The starting design was a 116-residue nanobody (VHH) set against a patch of helix, loop and strand on its target, a polymerase beta nucleotidyltransferase domain-containing protein from the Bacteroidota/Chlorobiota group. All structures and binding effects here were predicted by computation, and none was measured.

Target sequence: MTEIIKNSIRKITSLCEKLKVEKLWIFGSATNSSFSADSDVDFLVSFENLKPEDYAENYFLLAENLEEILGRDVDLVTVNSLSNPYFIQSVEESKTLIYDRHNQEILI

Starting nanobody: QLQLVESGGGLVQAGGSMRLSCAASGTISKYYMGWHRQAPGKQRELVAKIRNDVTYYDDSVKGRFTISRDNTKNTVYLQMNSLKVEDTAVYYCAAYRLRSSGYYYWGQGTQVTVSS

Predicted structure:
């Protein structure tokens, strides 16, 4: 899994900058050896403080372009949508930061 | 292979409300789901779309229409309020993933007619 992200990290970073992403993480099977050719890539995202219409537009553009970049289906979950405590715990256990607008070091 | 069936259309007076439903034959949680409409002699146009509870609306329907979904029922809804004669169209439910370069699964459509 991390190989597919590493090979695309430049494009992902440029996309995040363009779309005003604050932080982007991967989680779930994409973070471990259970990842396969048919696996979706799960992302968790927080955006900069955007107007509601820009938030929606940027959400869809990010999800669509990540799928195009990675050549596979993507599930893009927003930080603001997390409410189920068991899901939150699962995400926290596996999440790996891959983009941070305020720290541009390569994080993978 | 994903089949979509719209229901809930019909005739309504201007200013009225109507709710459309789109039942899917399979799991919808991984699709971009949307409603499009086509008036006679016009191109089909996006009305609203939803993914992971994030919603987008065409400017012509903002504040009047609400898209929602129920993943446990594999159903997408369009609540239409303050209907105008110009909302008259065949409304289509759509599902897609970007990898298919815009390939869409489409329903057969449901007619919405708004009379003044």
């Amino acid at each position: 899994m991390t190989e597919i992200i590493k090979n695309s990290i430049r494009k992902i970073t440029s996309l995040c900058e363009k779309l005003k992403v604050e932080k982007l993480w991967i989680f779930g099977s994409a973070t471990n050896s259970s990842f396969s050719a048919d696996s979706d890539v799960d992302f968790l995202v927080s955006f900069e403080n955007l107007k509601p219409e820009d938030y929606a537009e940027n959400y869809f553009l990010l999800a669509e372009n990540l799928e195009e970049i990675l050549g596979r289906d993507v599930d893009l979950v927003t930080v603001n949508s997390l409410s189920n405590p068991y899901f939150i715990q699962s995400v926290e256990e596996s999440k790996t930061l891959i983009y941070d607008r305020h720290n541009q070091e390569i994080l993978i | 292979q994903l089949q979509l069936v719209e229901s809930g259309g019909g005739l309504v007076q201007a200013g009225g409300s109507m709710r459309l439903s789109c039942a899917a034959s399979g799991t919808i949680s991984k699709y971009y789901m949307g409603w499009h409409r086509q008036a006679p002699g016009k191109q089909r146009e996006l009305v609203a779309k939803i993914r992971n509870d994030v919603t987008y609306y065409d400017d012509s329907v903002k504040g009047r229409f609400t898209i929602s979904r129920d993943n446990t029922k594999n159903t997408v809804y369009l609540q239409m309020n303050s209907l105008k004669v110009e909302d008259t169209a065949v409304y289509y439910c759509a599902a897609y993933r970007l990898r298919s370069s815009g390939y869409y699964y489409w329903g057969q459509g449901t007619q919405v007619t708004v009379s003044s």

Residues are numbered sequentially along each chain, without an antibody numbering scheme. In CDR1, the binder's Tyr32 lay against target Phe60, Ala63 and Glu64, and its Lys30 formed a salt bridge with target Asp40. In CDR2, Lys49, Arg51, Val54 and Tyr56 gathered around target Phe60, while binder Asn52 hydrogen-bonded to target Tyr59, Asp75 and the backbone of Leu76. In CDR3, Tyr96 and Leu98 met target Glu64, Arg97 paired with target Asp73, and Arg99 rested on target Arg72.

Each mutant carried substitutions in the binder and was compared with its parent, the best design so far, called the incumbent.

## Mutant 1: Thr55 and Arg97

Changing Thr55 to Ile and Arg97 to Tyr made predicted binding much weaker. Thr55 had only grazed target Ala56 and Phe60, whereas Arg97 had formed a salt bridge with target Asp73, which neutral tyrosine cannot do. Losing the charge was a plausible cause, but the mutant could not be placed reliably and the substitutions were not separated.

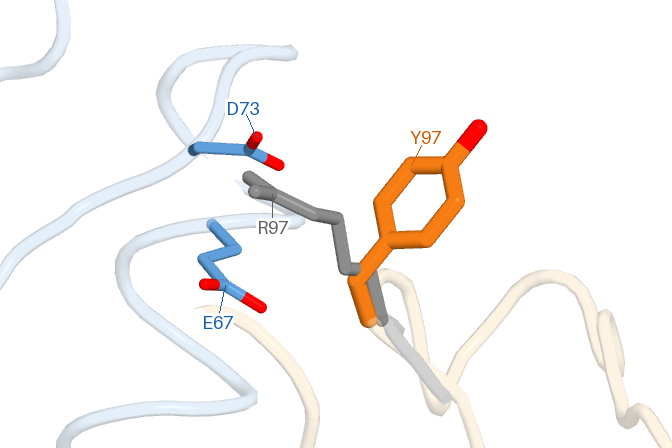
Arg97 to Tyr, with the old side chain in gray, the new one in orange, and target Glu67 and Asp73 in blue. Throughout, dashed lines are the polar contacts of just the one model drawn; the text counts only contacts that most of the models share.

## Mutant 2: Tyr32

With Tyr32 changed to Phe, the nanobody was predicted to bind far more weakly. The tyrosine had lain against target Phe60, Ala63 and Glu64, and no dependable arrangement emerged for its replacement. Phenylalanine keeps the ring and lacks only the hydroxyl, so that group appeared to matter, although the packing contacts did not show why.

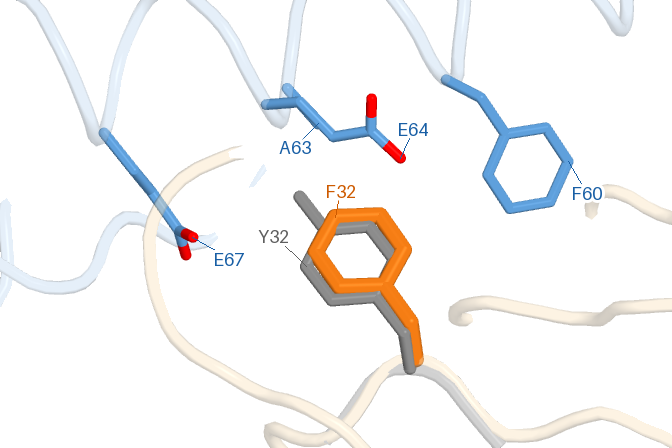
Tyr32 to Phe, beside target Phe60, Ala63, Glu64 and Glu67.

## Mutant 3: Tyr32 and Val54

Tyr32 to Trp together with Val54 to Thr left the design much less likely to bind, by the model. Tryptophan enlarged a ring already touching the target helix, and threonine introduced a hydroxyl where valine had met target Ala56, Tyr59 and Phe60. Either could have disturbed the fit, but the new contacts were uncertain.

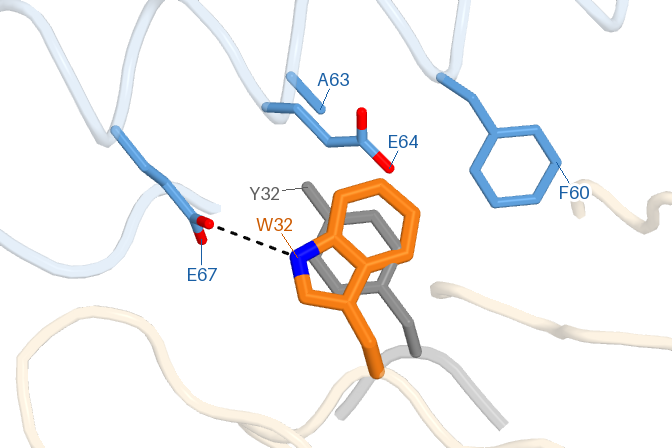
Tyr32 to Trp, with target Phe60, Ala63, Glu64 and Glu67.

## Mutant 4: Tyr56

The substitution of Tyr56 to Pro weakened predicted binding. Proline kept the tyrosine's contact with target Phe60 and also touched target Ala56, so lost contacts did not explain the result. Because proline restricts the backbone and has no amide hydrogen to donate, it may have strained this part of CDR2.

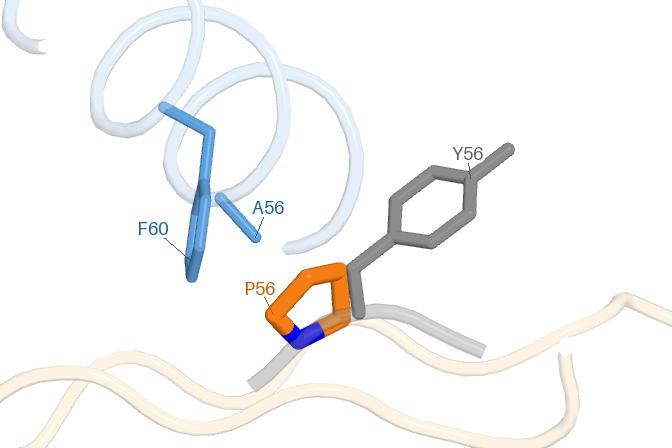
Binder Tyr56 to Pro, near target Ala56 and Phe60.

## Mutant 5: Lys49 and Tyr96

Predicted binding fell sharply when Lys49 went to His and Tyr96 to Arg. Both original residues had engaged target Glu64, the lysine by a salt bridge and the tyrosine by a hydrogen bond. Histidine is shorter than lysine and usually neutral, so it probably could not keep the bridge. With no reliable model of this complex, the share of each substitution remained unknown.

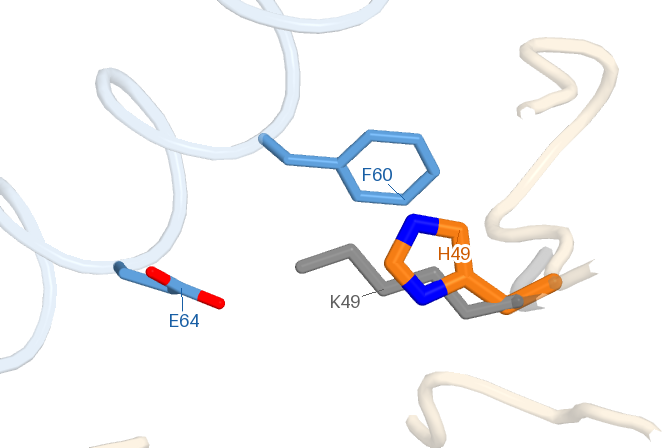
Lys49 to His, next to target Phe60 and Glu64.

## Mutant 6: Tyr32

Tyr32 to Trp, now made alone, gave much weaker predicted binding. The tyrosine's packing against target Phe60, Ala63 and Glu64 gave way to no well-defined fit, perhaps because the indole was too bulky or put its polar group in an unsuitable place. Tryptophan was therefore enough to produce a loss like that of mutant 3, leaving the effect of threonine at binder position 54 unsettled.

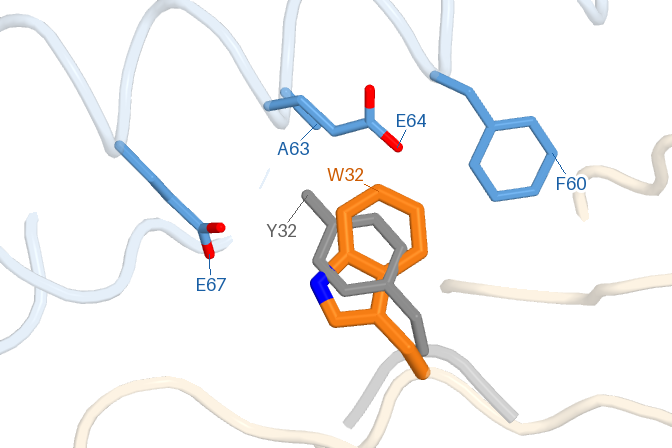
Tyr32 to Trp, alongside target Phe60, Ala63, Glu64 and Glu67.

## Mutant 7: Arg51

A mutant carrying Arg51 to Val was predicted to bind more weakly. Arginine had stretched across target Tyr59 and Phe60 and hydrogen-bonded to the backbone of target Val74. Valine's side chain cannot make that bond and was probably too short to cover the rings, though its position could not be established.

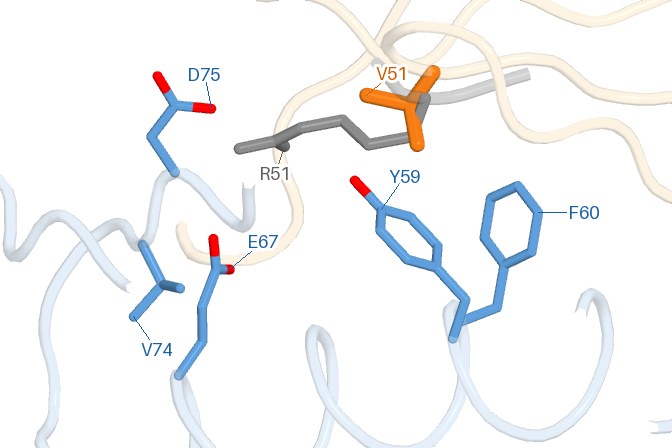
Arg51 to Val, with target Tyr59, Phe60, Glu67, Val74 and Asp75.

## Mutant 8: Arg97

Changing Arg97 to His made binding less likely, by the model. Arginine had both leaned on target Asp73 and paired with its charge. The mutant gave no trustworthy binding geometry, but a shorter, mostly uncharged side chain would be expected to make a poorer partner for a carboxylate.

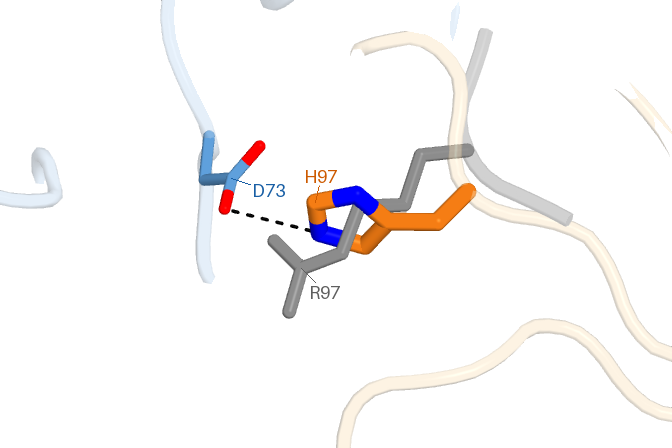
Arg97 to His, beside target Asp73.

## Mutant 9: Tyr32 and Val54

Combining Tyr32 to Phe with Val54 to Lys greatly weakened predicted binding, and the starting design remained the incumbent. Lysine brought a charge to the spot where valine had nestled against target Ala56, Tyr59 and Phe60, and the resulting interface was unresolved. Since the phenylalanine had already caused a large loss alone, little could be concluded about the lysine.

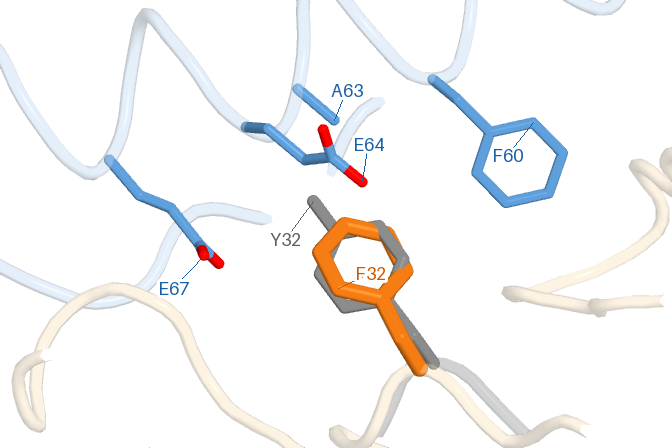
Tyr32 to Phe, shown with target Phe60, Ala63, Glu64 and Glu67.

## Mutant 10: Arg51

With Arg51 changed to Phe, the nanobody was predicted to bind more tightly, and it became the incumbent. Phenylalanine kept the packing against target Tyr59 and Phe60 but gave up the hydrogen bond to the backbone of target Val74. Binder Arg97 now bonded to that backbone and gained a salt bridge with target Glu67.

A large nonpolar side chain plausibly suited the aromatic patch, with a reach that valine had lacked. Removing one arginine may also have let the other settle closer, which illustrates how a substitution can act through a neighboring loop.

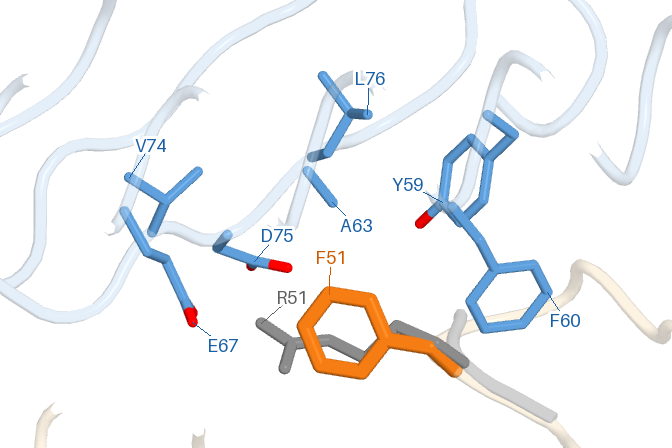
Arg51 to Phe, among target Tyr59, Phe60, Ala63, Glu67 and Val74 through Leu76.

## Mutant 11: Tyr32

Tyr32 to Val made predicted binding much weaker than that of the new incumbent. There the tyrosine had spanned target Phe60, Ala63, Glu64 and Glu67, whereas valine reached only Phe60. Binder Arg97 also lost its bridge to target Glu67, its packing against Asp73 and its bond to the Val74 backbone, suggesting that the tyrosine helped organize the wider interface. New salt bridges from binder Lys30 to target Asp40 and Asp73 did not compensate, nor did contact between binder Leu98 and target Ala63.

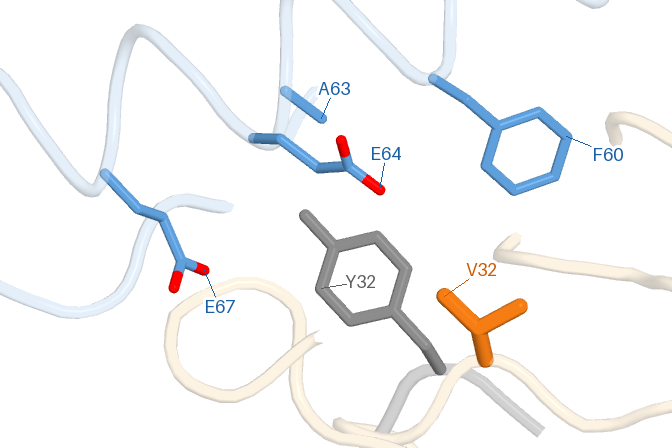
Tyr32 to Val, near target Phe60, Ala63, Glu64 and Glu67.

## Mutant 12: Phe51 and Arg99

Phe51 to Leu with Arg99 to Ala left predicted binding about the same, and neither was kept. Leucine still covered target Tyr59 and Phe60, hinting that a sufficiently long aliphatic group could replace the ring. Arg99 had touched target Glu67 and Gly71 and formed a salt bridge with Glu68; alanine instead touched target Arg72 and hydrogen-bonded to Glu67 through its own backbone. The arginine seemed dispensable, although opposing effects of the substitutions could have canceled.

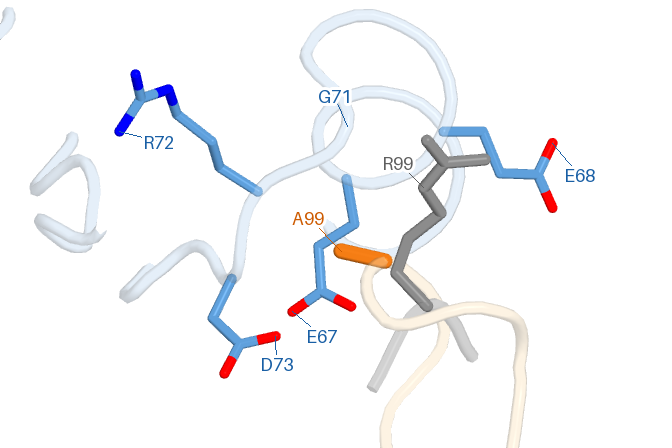
Arg99 to Ala, with target Glu67, Glu68, Gly71, Arg72 and Asp73.

## Mutant 13: Tyr96 and Arg97

The pairing of Tyr96 to Phe and Arg97 to Asn was far less likely to bind, by the model. Phenylalanine lacked the hydroxyl available for bonding to target Glu64, and asparagine lacked the length and charge that had linked target Glu67 and Asp73. Either loss could have contributed, and no convincing docked structure was available to distinguish them.

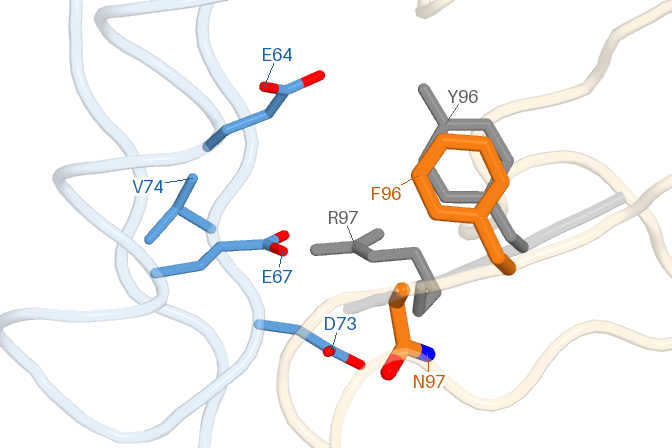
Arg97 to Asn and Tyr96 to Phe, with target Glu64, Glu67, Asp73 and Val74.

## Mutant 14: Lys30

Changing Lys30 to Arg had no appreciable effect on predicted binding, so the incumbent stood. In that design the lysine no longer had a steady partner, while arginine formed a salt bridge with target Asp73. Binder Leu98 shifted from target Glu64 to Glu67, and binder Arg99 gained a bridge to Glu64. Such ion pairs may have barely repaid the cost of stripping water from the charges.

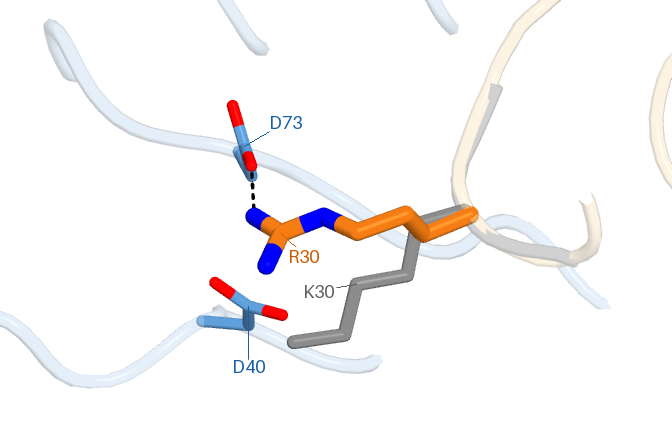
Lys30 to Arg, near target Asp40 and Asp73.

## Mutant 15: Arg97

The mutant with Arg97 changed to Lys was predicted to bind much more weakly. Lysine preserved the packing and salt bridge with target Asp73 but lost target Glu67 and the Val74 backbone, and a bridge from binder Lys30 to target Asp40 did not make up the difference. Positive charge alone was apparently insufficient. Arginine's broad guanidinium group can donate hydrogen bonds to more widely spaced partners than lysine's compact amine can.

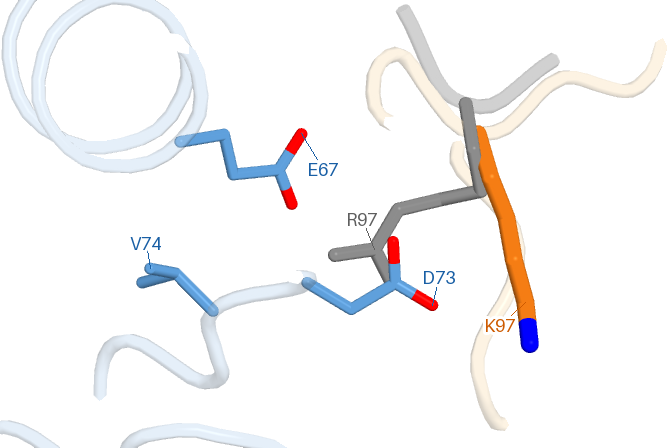
Arg97 to Lys, beside target Glu67, Asp73 and Val74.

## Mutant 16: Thr55 and Tyr56

Thr55 to Ala and Tyr56 to Ala together strengthened predicted binding, and both joined Phe51 in the incumbent. Binder position 55 still only brushed target Ala56 and Phe60, and binder position 56 still touched Phe60. Elsewhere, binder Tyr32 lost contact with target Ala63. These contacts did not explain the gain. Smaller side chains may have let CDR2 sit more comfortably, but neither substitution could be credited individually.

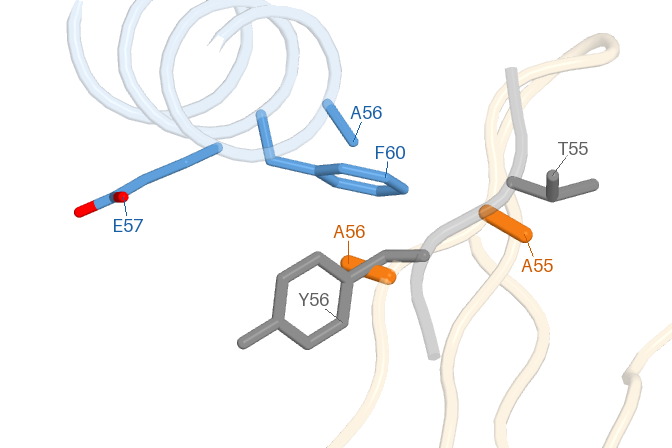
Binder Tyr56 to Ala and Thr55 to Ala, with target Ala56, Glu57 and Phe60.

## Mutant 17: Ala56 and Arg97

Predicted binding was far weaker after binder Ala56 went to Arg and Arg97 to Phe. The first substitution put a long, charged side chain where alanine had touched target Phe60. The second removed the group that had held target Glu67, Asp73 and the Val74 backbone. Earlier single substitutions made position 97 the likelier cause, though the modelled complex was too uncertain to confirm this.

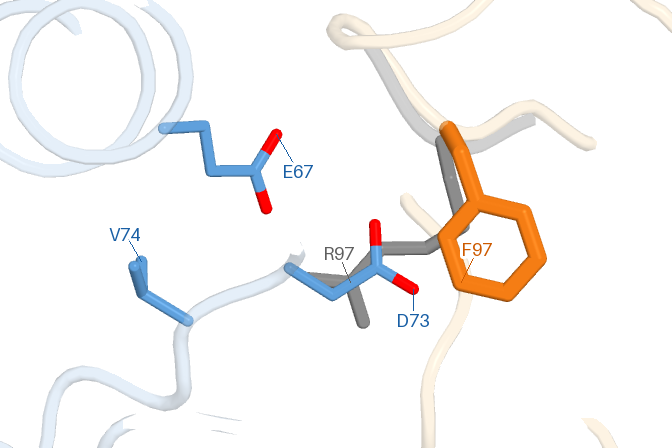
Arg97 to Phe, near target Glu67, Asp73 and Val74.

## Mutant 18: Phe51 and Arg97

Phe51 to Val combined with Arg97 to Tyr made the design much less likely to bind, by the model. In the incumbent, Phe51 had covered target Tyr59, Phe60 and Ala63, while Arg97 had bridged target Glu67 and Asp73. The mutant found no clear placement. Reduced nonpolar coverage and lost charge pairing probably both contributed, in keeping with mutants 7 and 8.

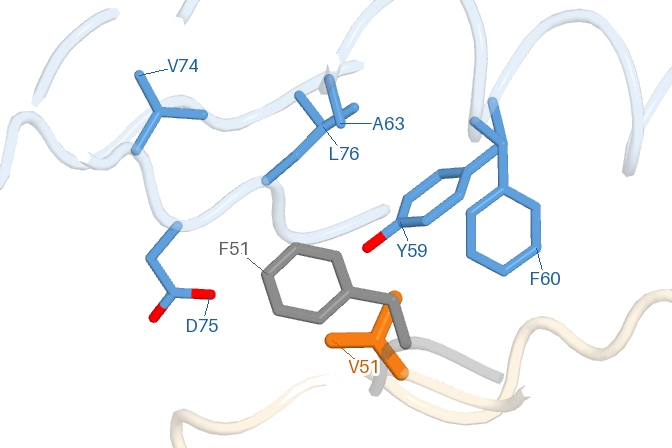
Phe51 to Val, among target Tyr59, Phe60, Ala63 and Val74 through Leu76.

## Mutant 19: Ala56

Binder Ala56 to Gln left predicted binding essentially unchanged, and alanine was retained. Glutamine touched target Phe60 as alanine had. The position thus seemed able to accept a longer, polar side chain without gaining anything from it.

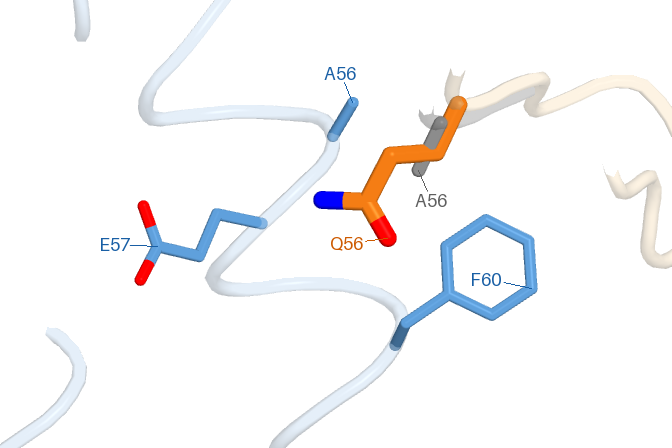
Binder Ala56 to Gln, beside target Ala56, Glu57 and Phe60.

## The resulting design and the target's preferences

The best design overall was mutant 16, carrying Arg51 to Phe, Thr55 to Ala and Tyr56 to Ala. It was predicted to bind much more tightly than the starting nanobody, with moderate confidence in the modelled interface.

Final nanobody: QLQLVESGGGLVQAGGSMRLSCAASGTISKYYMGWHRQAPGKQRELVAKIFNDVAAYDDSVKGRFTISRDNTKNTVYLQMNSLKVEDTAVYYCAAYRLRSSGYYYWGQGTQVTVSS

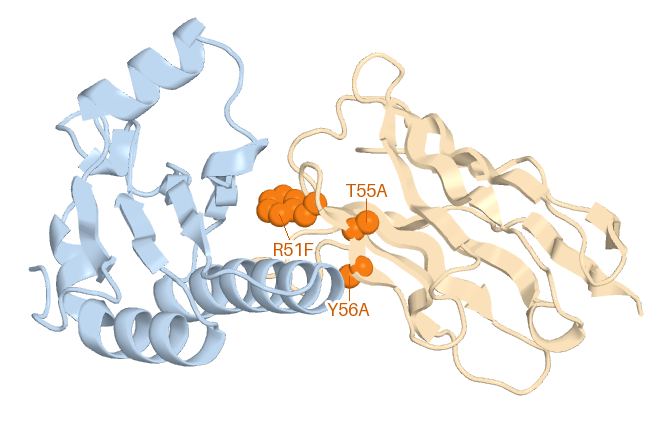
The whole final complex, with the target in pale blue, the binder in pale orange, and side chains that differ from the start as orange spheres.

The predictions favored a binder that covered target Tyr59 and Phe60 with nonpolar groups and met the nearby acidic residues with well-placed donors. Binder position 51 suited a sizable hydrophobic side chain, phenylalanine or possibly leucine. Position 32 called for tyrosine against the helix, and position 97 for arginine linking target Glu67, Asp73 and the Val74 backbone.

Binder Lys49 and Leu98 at target Glu64, binder Asn52 at target Tyr59, Asp75 and Leu76, and binder Val54 on the aromatic patch completed the interface, although none was varied alone. Alanines at binder positions 55 and 56 were favored as a pair, with glutamine tolerated at 56.

The predictions argued against proline at binder position 56, a side chain as short as valine at 51, and even conservative replacements of Tyr32 or Arg97. They favored preserving those central residues over adding salt bridges elsewhere.